Q: A phenylalanine just short of the C terminus marks this site on the target, 50S ribosomal protein L7ae from Veillonellaceae. The binder is a nanobody, numbered sequentially along its chain.

The target: MTLEDLKQSSAVVGMKETQRAVEKKMAQCVFVASDCDEEIIQFLNNICIQYGVPIISSFTKKEIGRACHIKVKASACAVIDFR

The starting binder: QVQLQESGGGLVQAGGSLRLSCAVSGSTSSINRMDWYRQAPGKQRELVASLHRRGITAYADSVKGRFTITRDNAKNTVYLQMNSLKPEDTAVYYCHALRVPRSFSGEPEEYWGQGTQVTVSS

This is the structural model for those sequences.
């Protein structure tokens, strides 16, 4: 999964929005920022394993925010639909 | 609607292999995700493997490296290849399909098969 894939996708942005999408079985994959607190990364890893959701942690908050079409950094996002 | 029919379960010796099949029929073109779940007697049903769009897979830690989920689109069939089976893998295995609406405000649609028994003897 690349930032271009995320950029072309329908996604929800933010930690709480990401968690909710995973728990509702709406998330097809999750991006978590590599520069987040380790606690946040581990939390998202754990729920993604539980719900069978692929997770990518190789991109920064800035990169994720730009790919999600927002002007601020994002610690996480969840893809709902790939284009 | 979507109908799922599992097959390929049975009795197998520990260390053996088994391939489960899930025949998918009905309105299949909009399914976002296919899964295998399992439920042992007296235990909660657990996710075993998922196959997402674009071929992305996810596995429970207990089966990583031993199980492989695949799909044959021409046959509308999803497979679970189970290698190096252990008695702990004994369960009813269920095929599951998930249709996710395009907007977050919608509700996912879930479809379940009837299950196939896998028994791994020591």
């Amino acid at each position: 999964m690349t930032l271009e894939d995320l950029k072309q996708s329908s996604a929800v942005v933010g930690m709480k929005e990401t968690q909710r999408a995973v728990e509702k079985k709406m998330a097809q994959c999750v991006f978590v920022a590599s520069d987040c607190d380790e606690e946040i990364i581990q939390f998202l890893n754990n729920i993604c394993i539980q719900y069978g959701v692929p997770i990518i942690s190789s991109f920064t908050k800035k990169e994720i925010g730009r790919a999600c079409h927002i002007k601020v950094k994002a610690s996480a996002c969840a893809v709902i639909d790939f284009r | 609607q979507v109908q799922l029919q599992e097959s390929g379960g049975g009795l197998v010796q520990a260390g053996g292999s088994l391939r489960l099949s899930c025949a998918v029929s009905g309105s299949t073109s909009s399914i976002n995700r296919m899964d295998w779940y399992r439920q042992a007697p007296g235990k909660q049903r657990e996710l075993v493997a998922s196959l997402h769009r674009r071929g992305i897979t996810a596995y429970a830690d207990s089966v990583k490296g031993r199980f492989t989920i695949t799909r044959d689109n021409a046959k509308n069939t999803v497979y679970l290849q189970m290698n190096s089976l252990k008695p702990e893998d004994t369960a009813v295995y269920y095929c599951h399909a998930l249709r996710v609406p395009r907007s977050f405000s919608g509700e996912p649609e879930e479809y379940w098969g009837q299950g196939t028994q896998v028994t791994v003897s020591s």

How are the designs compared?

A: Each is made from the best so far, called the reference, and judged against it. All structures and binding effects here are computed, not measured.

Q: What comes of glycine in place of the binder's Phe104, in CDR3?

A: It is predicted to diminish binding. The phenylalanine rests against the target's Arg20, Ala21, Lys24 and Met26, while the glycine design has no reliable bound structure. Losing that nonpolar cover is a plausible cause.

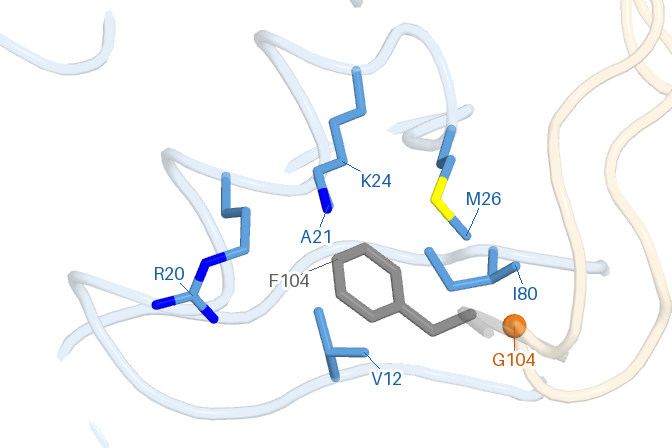
Glycine in place of Phe104, with the old side chain gray, the new residue orange and target residues, including Arg20, Lys24 and Met26, blue. Each close-up shows one of several predicted models, with close polar atoms joined by dashes; the discussion ignores those that don't recur across predictions.

Q: And glycine in place of Ser103, next door?

A: This too is expected to diminish binding. The serine only grazes the target's Met26, so contacts explain little. The design cannot be placed with confidence, perhaps because glycine loosens the loop.

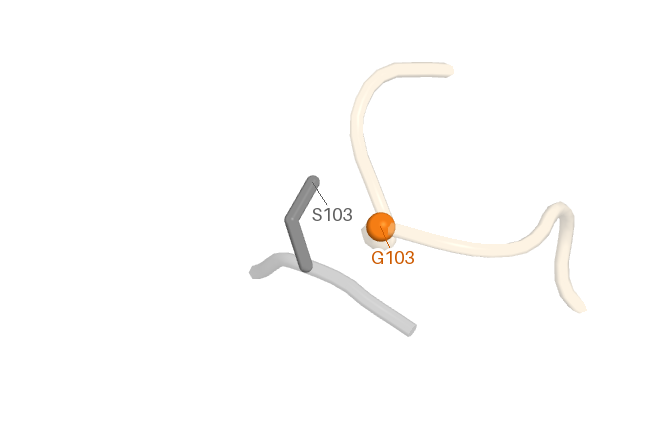
Glycine in place of the binder's Ser103.

Q: What about leucine in place of Phe104?

A: Predicted binding is about level, so the starting binder remains the reference. Leucine keeps the target's Met26 and trades the ring's other partners for Val12, while CDR2 loses contacts with the target's Gln28 and Phe82. Taken with the glycine result, this suggests that hydrophobic bulk matters here more than aromaticity.

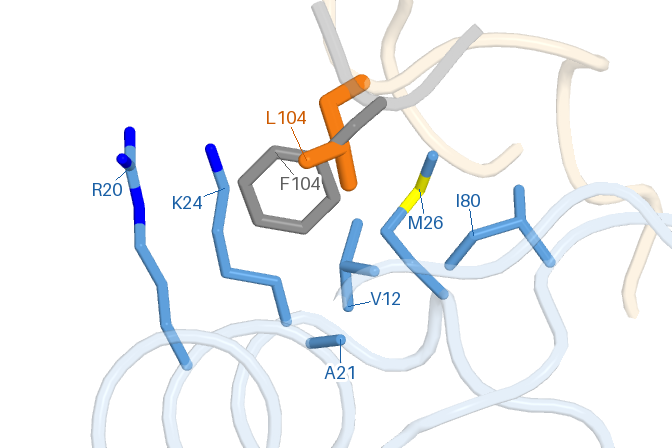
Leucine in place of Phe104, near the target's Val12, Lys24 and Met26.

Q: In CDR2, how does leucine in place of Arg54 fare?

A: It diminishes predicted binding and leaves the pose uncertain. The arginine forms a salt bridge with the target's Asp5 and lies against its Phe82. Leucine is shorter and uncharged, so it probably suits this partly polar spot less well.

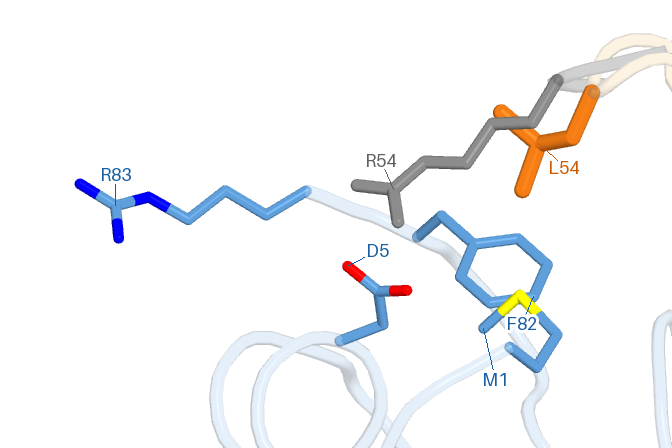
Leucine in place of Arg54, with the target's Asp5, Phe82 and Arg83.

Q: Suppose a design has proline in place of Ala58 in CDR2 and histidine in place of Pro101 in CDR3?

A: The pair is predicted to diminish binding. Ala58 touches the target's Gly52, and Pro101 its Met26, but no dependable pose shows what their replacements do. Adding or removing a proline could reshape either loop.

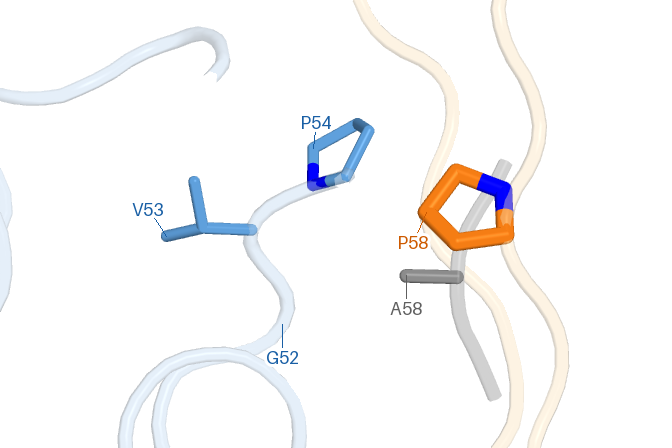
Proline in place of Ala58, beside the target's Gly52, Val53 and Pro54.

Q: What does tyrosine in place of His52 do in CDR2?

A: It leaves modelled binding roughly unchanged and is not kept. Histidine hydrogen-bonds to the target's backbone at Gln28 and Gly52 and leans on Gln28 and Pro54. Tyrosine retains the Gln28 bond and sits against the target's Met1, Gln28 and Phe82. The binder shifts, gaining some contacts and losing others, which may cancel out.

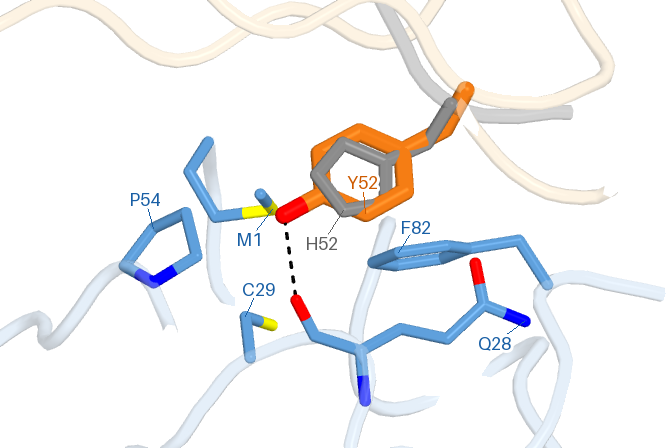
Tyrosine in place of His52 among the target's Met1, Gln28 and Phe82, with the old binder overlaid on the new pose.

Q: And leucine in place of His52, together with leucine in place of Glu110 in CDR3?

A: Binding is predicted to diminish, with no trustworthy pose. Leucines can supply neither the histidine's hydrogen bonds nor the glutamate's salt bridge to the target's Lys25. Either loss could be responsible.

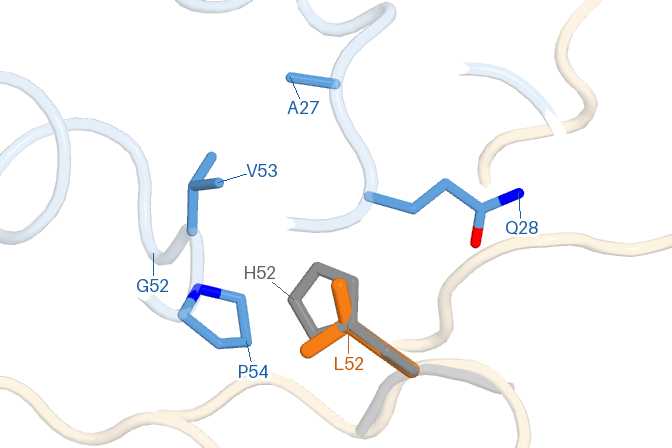
Leucine in place of His52, overlaid on the earlier pose near the target's Gln28, Gly52 and Pro54.

Q: How about phenylalanine in place of His52?

A: This is predicted to boost binding, and the design becomes the reference. The ring gives up histidine's hydrogen bonds and nestles among the target's Met1, Gln28, Cys29, Pro54 and Phe82. This largely nonpolar patch may prefer a ring without tyrosine's hydroxyl.

The pose also moves. The binder's Arg33 leaves the target's backbone at Tyr51 for that at Gln28 and Gly52, and meets Pro54. The binder's Arg53 loses its hydrogen bond to the target's Phe82, and Arg54 its salt bridge to Asp5.

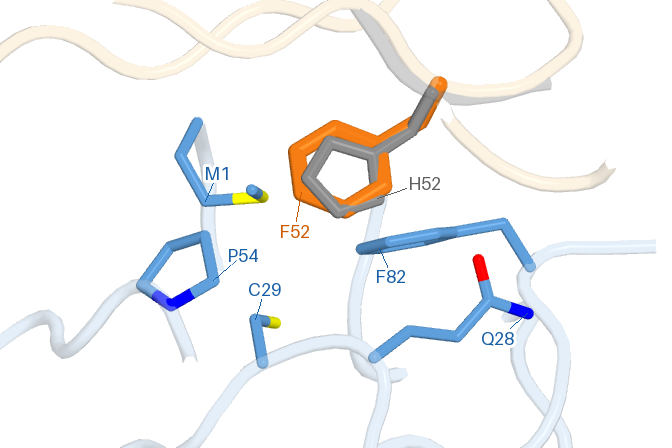
Phenylalanine in place of His52 among the target's Met1, Gln28, Pro54 and Phe82, with the old binder overlaid on the new pose.

Q: From there, what of glycine in place of Arg33 in CDR1, with asparagine in place of Arg54?

A: Predicted binding diminishes sharply, and no clear pose emerges. In the reference, Arg33 holds the target's backbone, while Arg54 hydrogen-bonds to the target's Gln8 and touches its Arg83. The replacements probably lack the reach, though their effects cannot be separated.

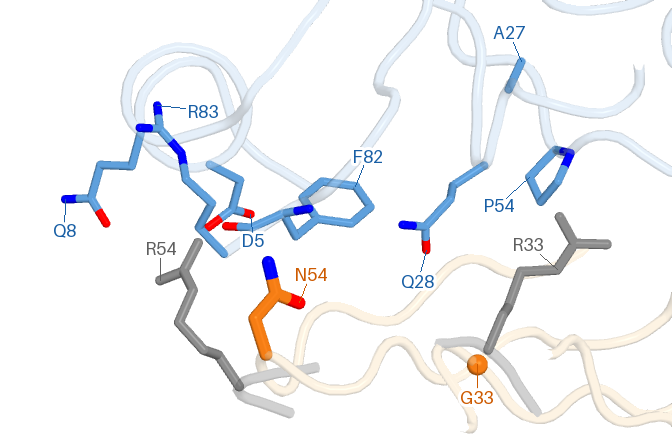
Glycine in place of Arg33 and asparagine in place of Arg54, overlaid on the earlier pose near the target's Gln8, Gln28 and Arg83.

Q: What happens in CDR3 with glutamate in place of Gly106 and aspartate in place of Pro108?

A: Together they are predicted to boost binding greatly, and both pass into the reference. Where proline simply rests against the target's Lys25, aspartate forms a salt bridge with it. The binder's Val100 also gains contact with the target's Gln28, as Arg33 loses its bond there. Position 106 has no lasting contact before or after, so charge pairing is the likeliest explanation, but no design isolates either mutation.

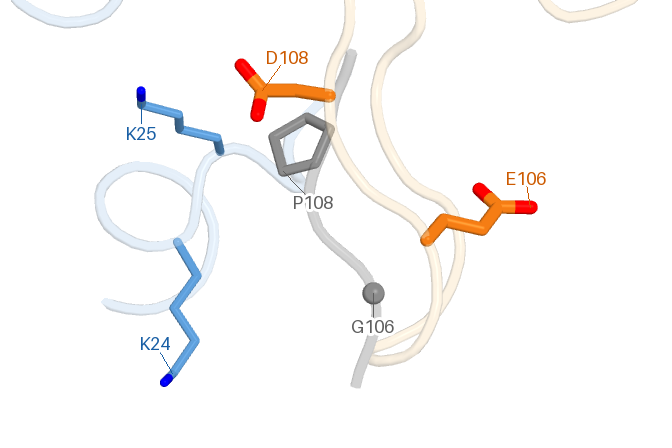
Glutamate in place of Gly106 and aspartate in place of Pro108, with the target's Lys24 and Lys25.

Q: And tyrosine in place of Arg53 with glutamine in place of Arg54?

A: That is expected to diminish binding severely. Arg53 pairs with the target's Asp81, and Arg54 now hydrogen-bonds to its Gln8 and the backbone of Phe82 and Arg83. The new design lacks a credible pose, possibly because these acidic and polar groups favor long, positive side chains.

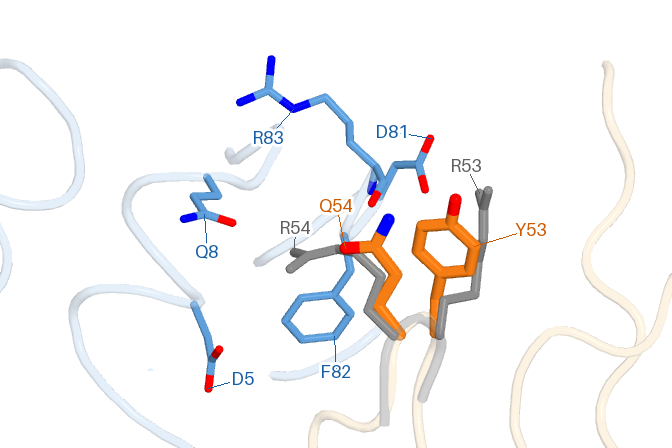
Tyrosine in place of Arg53 and glutamine in place of Arg54, overlaid on the earlier pose near the target's Gln8, Asp81 and Phe82.

Q: What about leucine in place of Ser50, also in CDR2?

A: Computed binding diminishes steeply, and the placement becomes unclear. Serine hardly reaches the target's Pro54, so lost contact is a poor explanation. There may be no room for a larger residue.

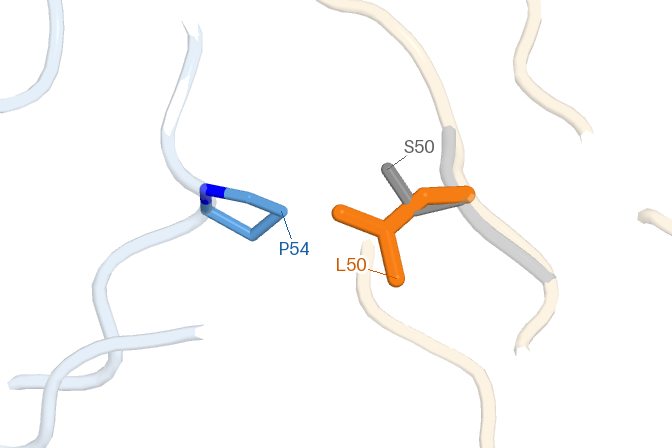
Leucine in place of Ser50, overlaid on the earlier pose beside the target's Pro54.

Q: How does alanine in place of Val100, in CDR3, compare?

A: It is predicted to diminish binding greatly. Valine fits against the target's Met26 and Gln28, whereas alanine merely brushes Gln28. The branched side chain seems to fill space that a methyl group cannot.

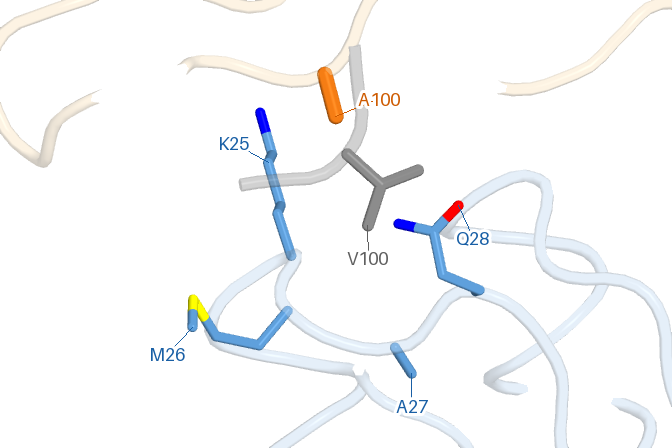
Alanine in place of Val100, near the target's Met26 and Gln28.

Q: And histidine in place of Val100, plus isoleucine in place of Phe104?

A: Modelled binding is much diminished. Both original residues lie against the target's Met26, and neither replacement keeps a stable contact. The binder's Asp108 also loses its bridge to the target's Lys25, suggesting a wider disturbance of the loop by either or both mutations.

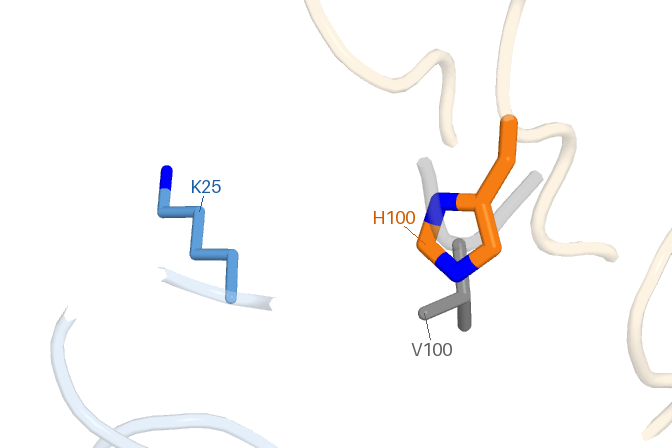
Histidine in place of Val100 near the target's Lys25, with the old binder overlaid on the new pose.

Q: What follows from lysine in place of Arg102 and alanine in place of Ser103?

A: Though conservative, the mutations are predicted to diminish binding heavily. Arg102 lies against the target's Asp81 and Ser103 skims its Met26, but neither new residue holds a contact. Val100's packing and Asp108's salt bridge vanish too, so CDR3 appears to be dislodged. A new hydrogen bond from the binder's Asn32 to the target's Gln28 does not seem to compensate.

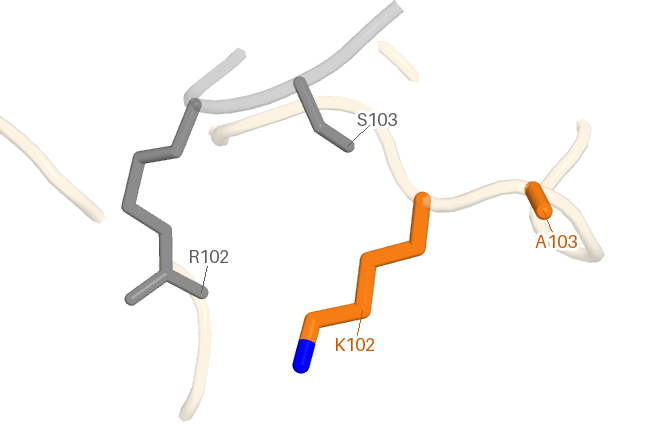
Lysine in place of Arg102 and alanine in place of Ser103, with the old binder overlaid on the new pose.

Q: And leucine in place of Ile56, in CDR2?

A: It strongly diminishes predicted binding, leaving no convincing pose. Isoleucine sits against the target's Met1, Asp5 and Phe82. Leucine is the same size but branches farther from the backbone, so shape probably matters here.

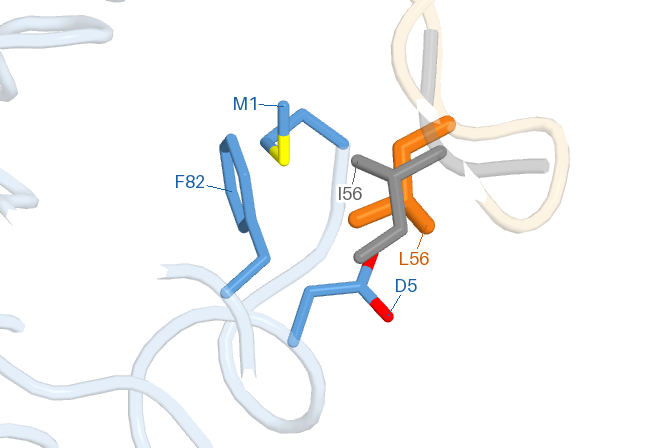
Leucine in place of Ile56, with the target's Met1, Asp5 and Phe82.

Q: Which design ranks highest overall?

A: The one carrying Phe52, Glu106 and Asp108. It is predicted to bind far better than the start, with a confidently modelled interface.

Its sequence: QVQLQESGGGLVQAGGSLRLSCAVSGSTSSINRMDWYRQAPGKQRELVASLFRRGITAYADSVKGRFTITRDNAKNTVYLQMNSLKPEDTAVYYCHALRVPRSFSEEDEEYWGQGTQVTVSS

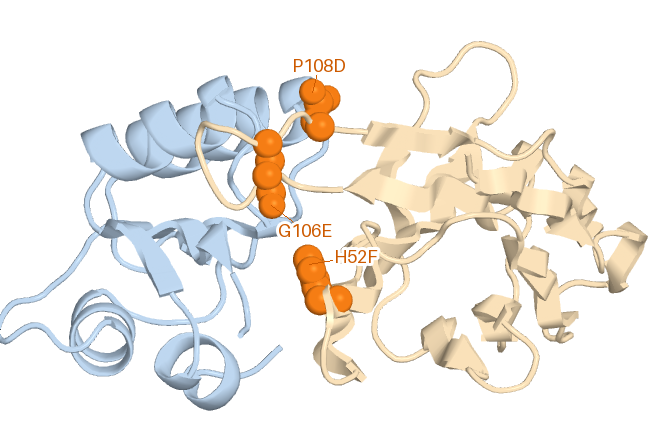
The whole final complex, with the target pale blue, the binder pale orange and side chains that differ from the start as orange spheres.

Q: What does this target want from a binder?

A: The predictions favor a closely fitted nonpolar center with charged residues around it. In CDR2, that means phenylalanine at 52 and isoleucine at 56 against the target's Met1 and Phe82. In CDR3, it means valine at 100 and a bulky hydrophobic residue at 104 over the target's Met26.

Around these, they favor arginines at binder positions 33, 53 and 54 for the target's backbone, Asp81 and Gln8, and an acidic CDR3 with Asp108 facing the target's Lys25. They disfavor glycine at 103 or 104, alanine at 100, and leucine at 50, 54 or 56. Even mild changes, such as those made together at 102 and 103, can be costly to predicted binding.